Scientist: One phenylalanine stands out on this surface, the only aromatic side chain in a site made mostly of valine, glycine, alanine and threonine, with an arginine and an aspartate next to it. The target is exosporium protein C from Cohnella xylanilytica, perhaps just one domain of it, and the binder is a nanobody. I number each chain sequentially from its first residue.
Target sequence: MPVVLNYNATVVTPTVNGTSIPIPLAPGGVGVAAVVVNVPNSNQRFVEIKATVGLQGTSGIGGVLFVLFRDGVEIYRFRQDLLNGFNQYALVTLQAVDGNATVGPHTYTLGAQIQTPSSLVAAAVGPIDISATVIG
Starting nanobody: DVQLQASGGGSVQAGGSLRLSCVASQNDLSKYAVGWYRQVPGSQRERVALIVKVFIFYAGSVEGRFTISRDNAKNSIYLQMNNLKPEDSAVYYCRAERDKEYWGQGTQVTVSS

Co-folded model of the target and the binder:
Amino acid sequence: MPVVLNYNATVVTPTVNGTSIPIPLAPGGVGVAAVVVNVPNSNQRFVEIKATVGLQGTSGIGGVLFVLFRDGVEIYRFRQDLLNGFNQYALVTLQAVDGNATVGPHTYTLGAQIQTPSSLVAAAVGPIDISATVIG
Amino acid sequence: DVQLQASGGGSVQAGGSLRLSCVASQNDLSKYAVGWYRQVPGSQRERVALIVKVFIFYAGSVEGRFTISRDNAKNSIYLQMNNLKPEDSAVYYCRAERDKEYWGQGTQVTVSS
Repeated sequence: MPVVLNYNATVVTPTVNGTSIPIPLAPGGVGVAAVVVNVPNSNQRFVEIKATVGLQGTSGIGGVLFVLFRDGVEIYRFRQDLLNGFNQYALVTLQAVDGNATVGPHTYTLGAQIQTPSSLVAAAVGPIDISATVIG
Repeated sequence: DVQLQASGGGSVQAGGSLRLSCVASQNDLSKYAVGWYRQVPGSQRERVALIVKVFIFYAGSVEGRFTISRDNAKNSIYLQMNNLKPEDSAVYYCRAERDKEYWGQGTQVTVSS
């Protein structure tokens, strides 16, 4: 029977428009959220990462790429398109499973960039949170 | 193993600026998550700024005042600290991580009012 071995979470903001983090065009990028979790010694262990990111597009159209890292290693990529010309809100929820974390503390980081070519102007405006649950 | 040497600390009055440097003597830092952490006696180290690939993360308390950067040619990372406040006083540590973490020696920053 799998059990929760550890948990941690970061809430950057719990509400829409609680922040405004401009998302740059590639090759630029911005960090959106990060969480540290300690992975205990266990025969089997997986880390489930969940995140919520509220976006607002203010002009243009395009795609926001989200990249999830364990420490310095990319483990997942996600894409959210914003396809209106004005003031589109989108709520991005994501989940990732990491079976490759070693014993010890790990930092999961979520970055964002707008894929080029694009006319999109967008920001992460909230809610924004990220959690890591170690299961084994 | 990555060996990190931090420098650039010192004393400055509130509103002043300092620039911290961290040099790796081996291993290409561009392949690591790299960042700056700080510690006040009696507290745990807290993340100040972090670079993972092109993505940069700042603690809310330093956003807009501090800028982290990386110079791959010099295998170095920097922390430009502007508009310093007394609460920024701490020992600052650089860190590199990819599955295993490596820390530099601390450099003291003291901001007087």
How does the starting nanobody meet that site?

Colleague: First, a caution: every structure and every binding result we discuss is computed, and none is measured. In the model, CDR2 does most of the work. The binder's Phe55 sits among the target's Gly29, Val30, Val67, Phe69, Gly111, Ala112 and Gln113. The binder's Val52 and Lys53 also lie against the target's Phe69, its Val54 meets Gly28, and its Phe57 covers Gly31, Ala33, Thr109 and Leu110. The backbone of Ile56 pairs with the backbone of the target's Gly31. In CDR3, the binder's Asp99 forms a salt bridge with the target's Arg70, while Glu97 lies against Asp71, a residue of like charge.

Scientist: Trial one makes a single change in CDR2, p.Phe55Trp. What happens?

Colleague: The modelled interface deteriorates badly, so the parent sequence stays as it is. Phe55 touches seven target residues, and with Trp55 the model no longer places the side chain reliably. My inference is size: tryptophan is bulkier than phenylalanine, and the space among those residues may not admit it.

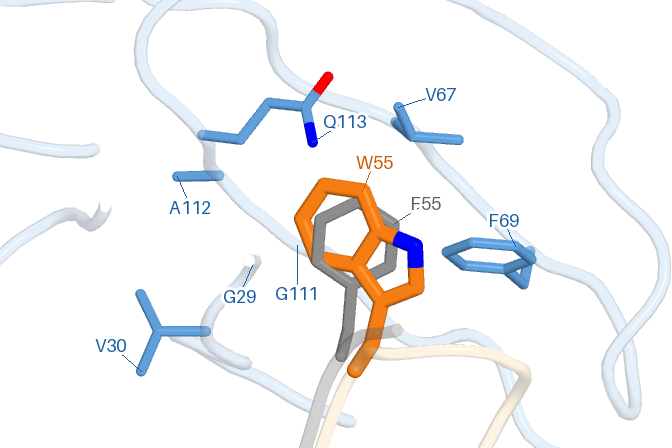
Close-up of p.Phe55Trp, with the old side chain in gray, the new one in orange and the target's Gly29, Val30, Val67, Phe69, Gly111, Ala112 and Gln113 in blue. These views use one predicted model apiece and draw its polar contacts as dashes; the description keeps to bonds found in a majority of the models.

Scientist: The next trial has four changes at once: p.Val52Ile, p.Phe55Thr and p.Phe57Leu in CDR2, and p.Asp99Glu in CDR3.

Colleague: The predicted effect is strongly negative, and the parent sequence is kept. None of the four new residues has a trustworthy position in the model. Before the changes, Val52 meets the target's Phe69, Gly72 and Thr109, Phe55 and Phe57 cover the strands, and Asp99 pairs with Arg70. Threonine is smaller and more polar than phenylalanine, so lost apolar cover at position 55 may contribute, but nothing here separates the four.

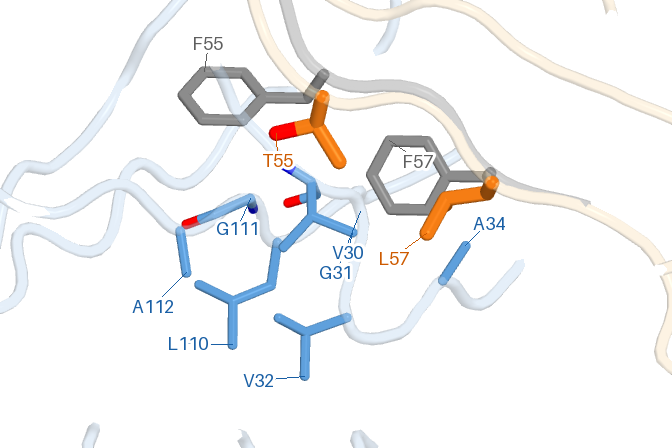
Close-up of p.Phe55Thr and p.Phe57Leu laid onto the earlier design's pose, near the target's Val30, Gly31, Val32, Ala34, Leu110, Gly111 and Ala112.

Scientist: Now p.Leu50Phe, alone, at the start of CDR2.

Colleague: The modelled interface deteriorates, plainly though not drastically, and Leu50 remains in the parent sequence. Leu50 only grazes the target's Thr109, and Phe50 does the same. The listed contacts therefore don't explain the loss. The larger ring may disturb its surroundings, but that is a guess.

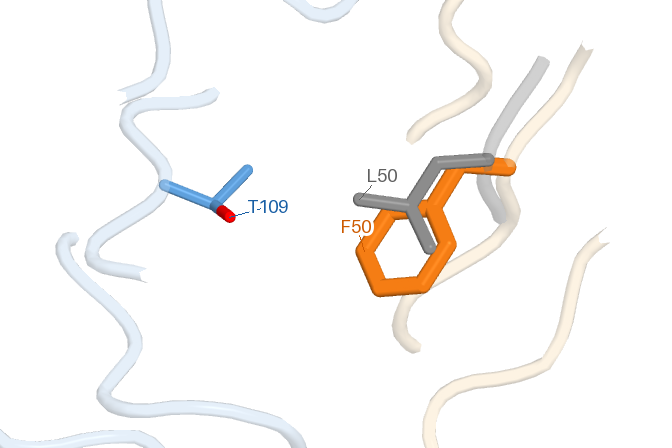
Close-up of p.Leu50Phe beside the target's Thr109.

Scientist: Moving to CDR3, the change is p.Arg95Thr.

Colleague: Here the modelled interface improves, and the change is carried forward, so the parent sequence now has Thr95. Arg95 has only a light contact with the target's Thr107, and Thr95 has no lasting contact at all. Elsewhere, the binder's Ala33 comes to rest against the target's Asp71. That gain accompanies the improvement, but the contacts don't show how a change at position 95 brings it about.

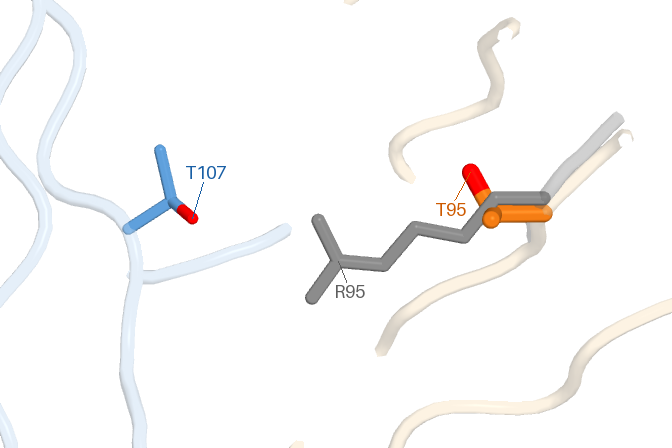
Close-up of p.Arg95Thr near the target's Thr107.

Scientist: Back to the CDR2 aromatic, this time with p.Phe55Met.

Colleague: The predicted effect is negative, and large, so Phe55 stays. In the parent sequence it still lies against the target's Gly29, Val30, Val67, Phe69, Gly111 and Ala112. Met55 has no dependable placement. Methionine is apolar too, but it is flexible and has no ring, which suggests that greasiness alone isn't enough here.

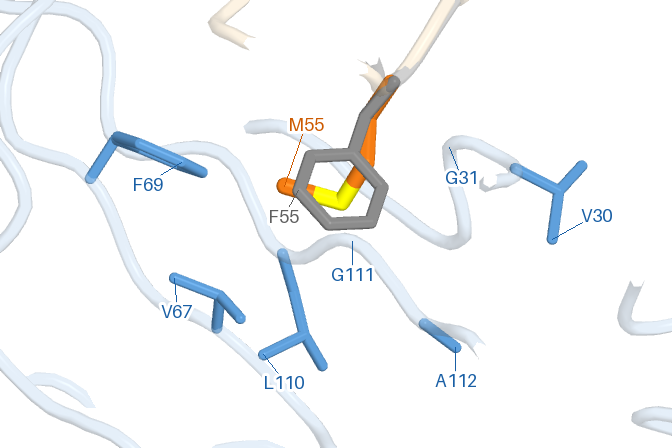
Close-up of p.Phe55Met laid onto the earlier design's pose, with the target's Val30, Gly31, Val67, Phe69, Leu110, Gly111 and Ala112.

Scientist: What about p.Ala33Thr in CDR1?

Colleague: The modelled interface deteriorates, and the parent sequence keeps Ala33. That alanine lies against the target's Asp71, whereas Thr33 merely brushes Gly72. Other binder residues shift too: Val52 gains Gly72 but loses Thr109, Arg98 leaves Val73, and Asp99 loses its salt bridge with Arg70. Threonine is larger than alanine, so crowding is a reasonable inference.

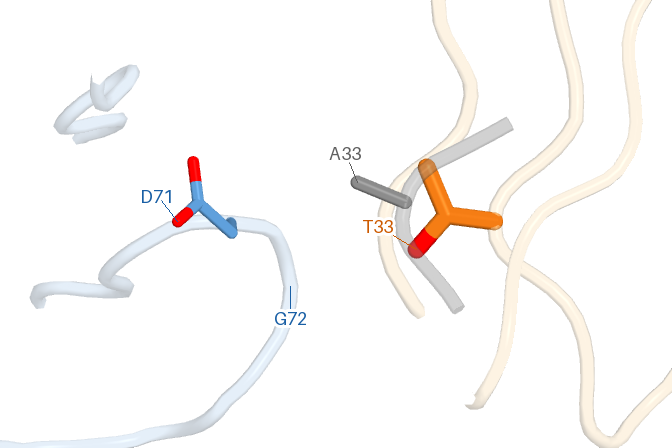
Close-up of p.Ala33Thr beside the target's Asp71 and Gly72.

Scientist: The next trial repeats p.Leu50Phe, but now in a parent sequence that carries Thr95.

Colleague: It fares much worse in the predictions, a bigger drop than the same change gives in the starting nanobody, and Leu50 stays. Leu50 lightly touches the target's Thr107 and Thr109, while Phe50 reaches only Thr109. Further off, the binder's Ala33 loses Asp71, Arg98 loses Val73, and Asp99 loses its salt bridge with Arg70. The added bulk may unsettle neighboring loops, since the damage extends well beyond position 50.

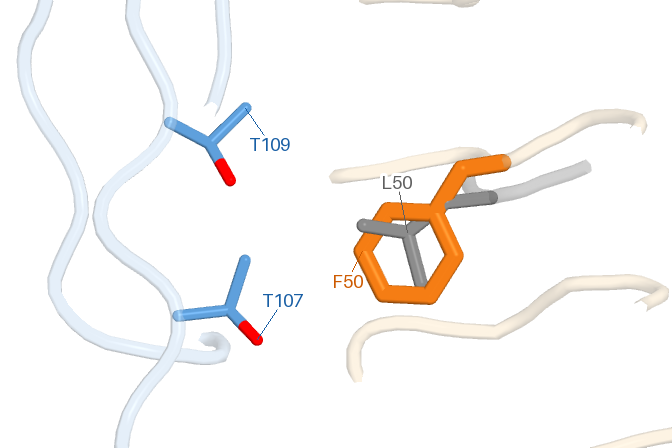
Close-up of p.Leu50Phe near the target's Thr107 and Thr109.

Scientist: At the far end of CDR2, the change is p.Phe57Ile.

Colleague: The predicted effect is positive, and Ile57 joins Thr95 in the parent sequence. Phe57 covers the target's Gly31, Ala33, Thr109 and Leu110, but Ile57 keeps only Gly31 and Ala33. So the improvement comes despite a smaller local footprint. The binder's Glu101 also gains contact with Pro105. A compact aliphatic side chain may simply suit the small residues here, though the contacts alone don't prove it.

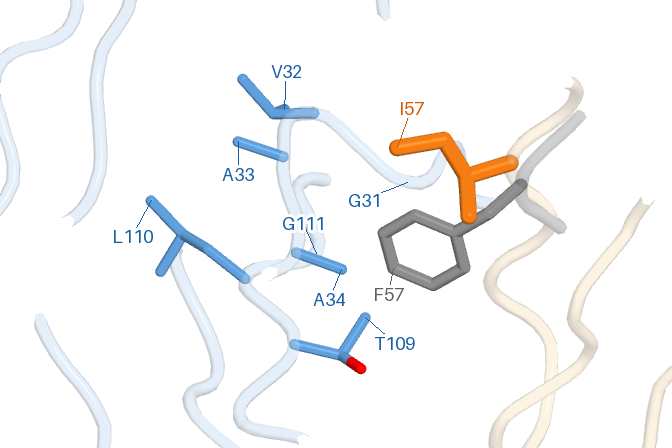
Close-up of p.Phe57Ile with the target's Gly31, Val32, Ala33, Ala34, Thr109, Leu110 and Gly111.

Scientist: Position 33 again, with p.Ala33Ile.

Colleague: The modelled interface deteriorates sharply, and Ala33 is retained. It rests against the target's Asp71, and the model gives Ile33 no reliable position. Isoleucine is larger still than threonine, and apolar next to a charged aspartate, so it fits the idea that this spot has little room.

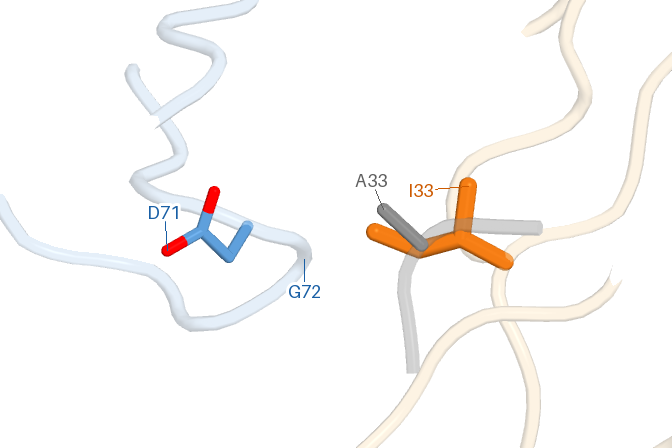
Close-up of p.Ala33Ile beside the target's Asp71 and Gly72.

Scientist: In CDR3, the change is p.Asp99Asn.

Colleague: The predicted effect is essentially neutral, so the change is not carried forward. In this parent sequence, the backbone of Asp99 hydrogen-bonds to the target's Asp71 and Thr102, and Asn99 preserves both bonds. The change also removes a negative charge close to Asp71. Since the score hardly moves, that repulsion seems to cost little in this context.

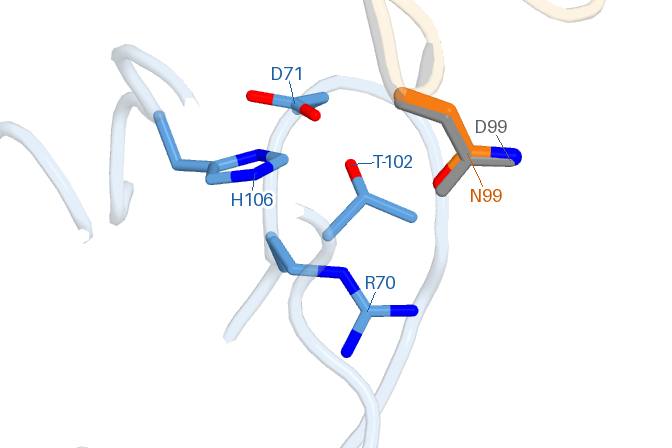
Close-up of p.Asp99Asn near the target's Arg70, Asp71, Thr102 and His106.

Scientist: And p.Asp99Phe at the same place?

Colleague: The modelled interface deteriorates, and Asp99 stays in the parent sequence. Phe99 keeps the backbone hydrogen bond to the target's Thr102 but loses the one to Asp71, and the binder's Arg98 no longer touches Val73. A large aromatic side chain probably forces the loop to adjust.

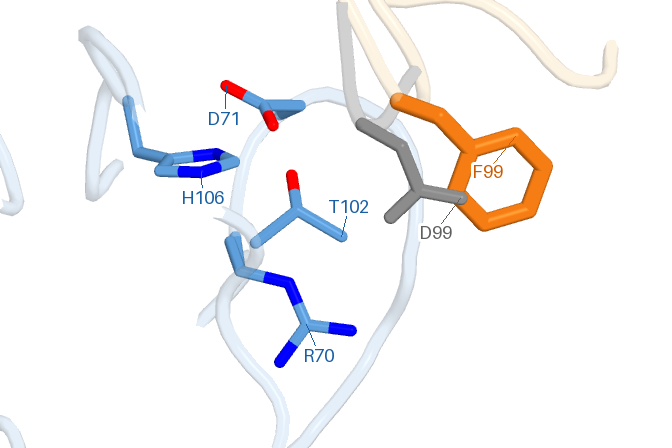
Close-up of p.Asp99Phe near the target's Arg70, Asp71, Thr102 and His106.

Scientist: Next is a tyrosine in CDR1, with p.Tyr32Ile.

Colleague: The predicted effect is negative by a wide margin, and Tyr32 is kept. Oddly, both Tyr32 and Ile32 make the same faint contact with the target's Gly72. The losses are in CDR3, where Arg98 leaves Val73 and the backbone of Asp99 gives up its hydrogen bond to Asp71. Tyrosine's polar ring may help support that loop, a role isoleucine can't copy, but this is an inference.

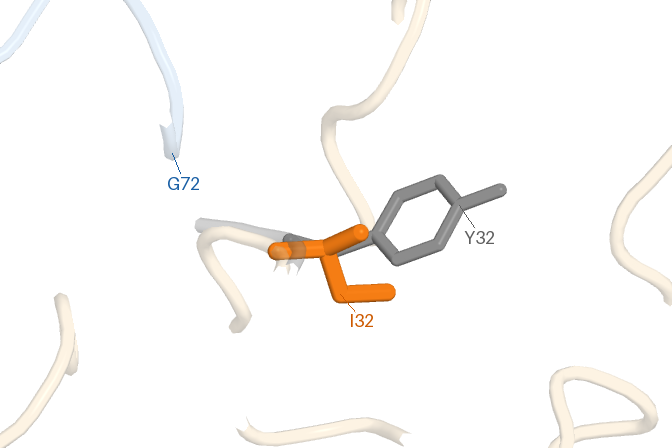
Close-up of p.Tyr32Ile beside the target's Gly72.

Scientist: Position 99 once more, with p.Asp99Ser.

Colleague: The modelled interface deteriorates, so the parent sequence is unchanged. Ser99 holds the backbone hydrogen bond to the target's Thr102 but not the one to Asp71. Serine removes the negative charge just as asparagine does, yet it fares worse. Keeping the loop in place therefore looks more important than removing the charge.

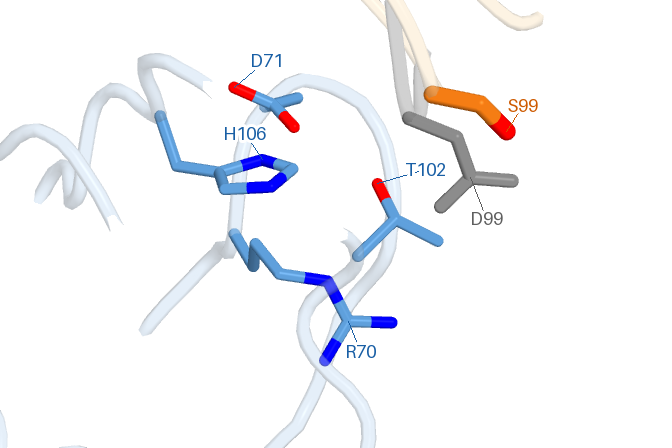
Close-up of p.Asp99Ser near the target's Arg70, Asp71, Thr102 and His106.

Scientist: Now four changes together: p.Val34Ala in CDR1, p.Val54Gln in CDR2, and p.Thr95Arg and p.Asp99Asn in CDR3. One of them restores the original Arg95.

Colleague: The modelled interface improves, and all four are carried forward. Neither Val34 nor Ala34 touches the target steadily. Val54 lightly contacts Pro27, Gly28, Gly29 and Gln113, while the side chain of Gln54 hydrogen-bonds to the backbone of the target's Pro27. Arg95 grazes Thr107 again. Asn99 keeps its backbone bonds to Asp71 and Thr102 and now also lies against Thr102. The binder's Glu97 gains His106 and a side-chain hydrogen bond to the backbone of Thr107. Glutamine can form a polar bond that valine can't, which may help, but the credit belongs to the set.

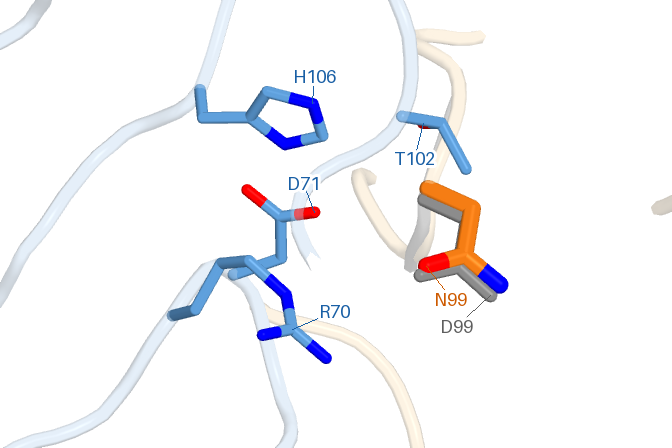
Close-up of p.Asp99Asn, one of the four changes, near the target's Arg70, Asp71, Thr102 and His106.

Scientist: Another set of four: p.Ala34Val, p.Gln54Val and p.Ile57Phe, which restore starting residues, plus p.Glu97Leu.

Colleague: The predicted effect is heavily negative, and the parent sequence stands. Phe57 regains the target's Thr109 and Leu110, but Val54 has no hydrogen bond to Pro27 and meets only Gly28. Leu97 still touches Asp71, yet loses His106, Thr107 and the hydrogen bonds to Thr107. Contacts made by the binder's Ala33, Leu50 and Arg98 disappear as well. Leucine can't replace glutamate's polar bonds, a likely part of the loss, though the changes aren't separated.

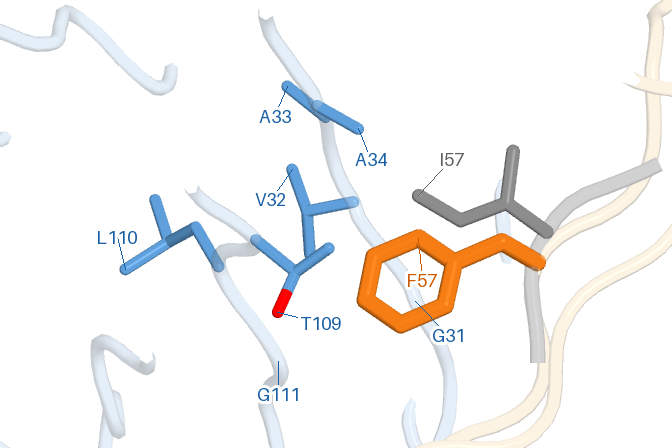
Close-up of p.Ile57Phe, one of the four changes, with the target's Gly31, Val32, Ala33, Ala34, Thr109, Leu110 and Gly111.

Scientist: And p.Ala33His, p.Lys53Tyr, p.Gln54Asn and p.Arg95Gln, all together?

Colleague: The modelled interface deteriorates severely, and none of the four is adopted. The model can't settle any of the new side chains. At stake are Ala33 against the target's Asp71, Lys53 against Phe69, the Gln54 bond to Pro27 and the light touch of Arg95 on Thr107. Histidine is much bulkier than alanine, which may matter, but the trial can't assign blame.

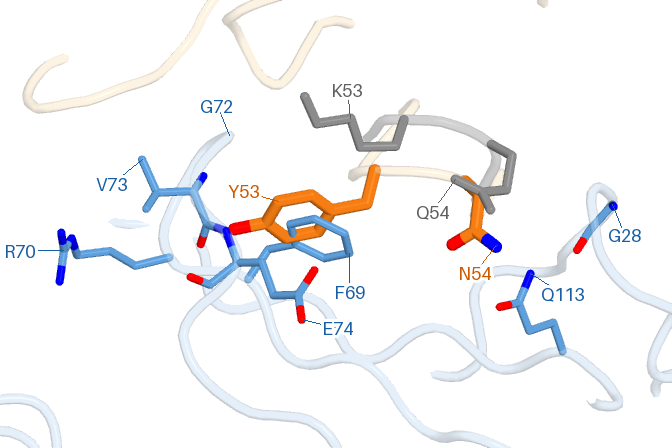
Close-up of p.Lys53Tyr and p.Gln54Asn laid onto the earlier design's pose, with the target's Gly28, Phe69, Arg70, Gly72, Val73, Glu74 and Gln113.

Scientist: Which sequence is best overall, then?

Colleague: The one from the set that brings in Gln54 and Asn99. Against the starting nanobody it carries p.Val34Ala, p.Val54Gln, p.Phe57Ile and p.Asp99Asn, with Arg95 back in place, and it is predicted to be far better.
Final nanobody: DVQLQASGGGSVQAGGSLRLSCVASQNDLSKYAAGWYRQVPGSQRERVALIVKQFIIYAGSVEGRFTISRDNAKNSIYLQMNNLKPEDSAVYYCRAERNKEYWGQGTQVTVSS

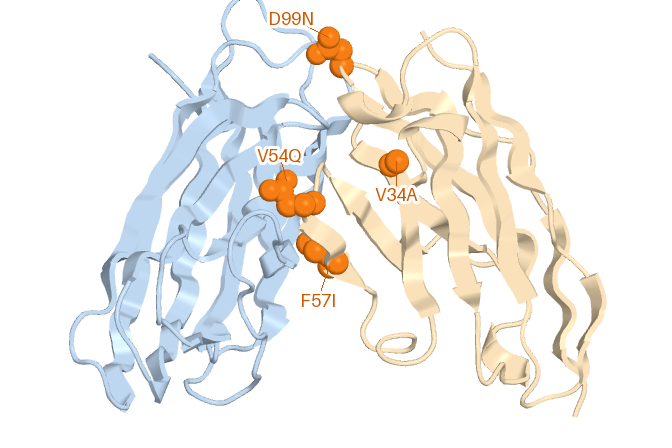
The whole final complex, with the target in pale blue, the binder in pale orange and the side chains that differ from the start as orange spheres.

Scientist: So what does this target want from a binder?

Colleague: The predictions favor a CDR2 that lies along the valine, glycine and alanine strands, with Phe55 at its center. Tryptophan and methionine each fail there alone, so keep the phenylalanine. Position 57 favors isoleucine over phenylalanine. Leu50 should stay, as phenylalanine loses in both backgrounds. Val52 and Lys53 cover the target's Phe69, but their replacements are tried only in groups, so their own weight is unknown. Gln54, with its bond to Pro27, looks useful but is likewise unproven alone.

In CDR1, position 33 needs something small beside Asp71, and Tyr32 is worth keeping despite its faint contact. In CDR3, position 99 accepts aspartate or asparagine, but not phenylalanine or serine. Glu97 seems to earn its place through Thr107, even with Asp71 close by. Position 95 stays open: threonine helps in one background, and arginine returns within a set that improves. Above all, avoid extra bulk at positions 33, 50 and 55.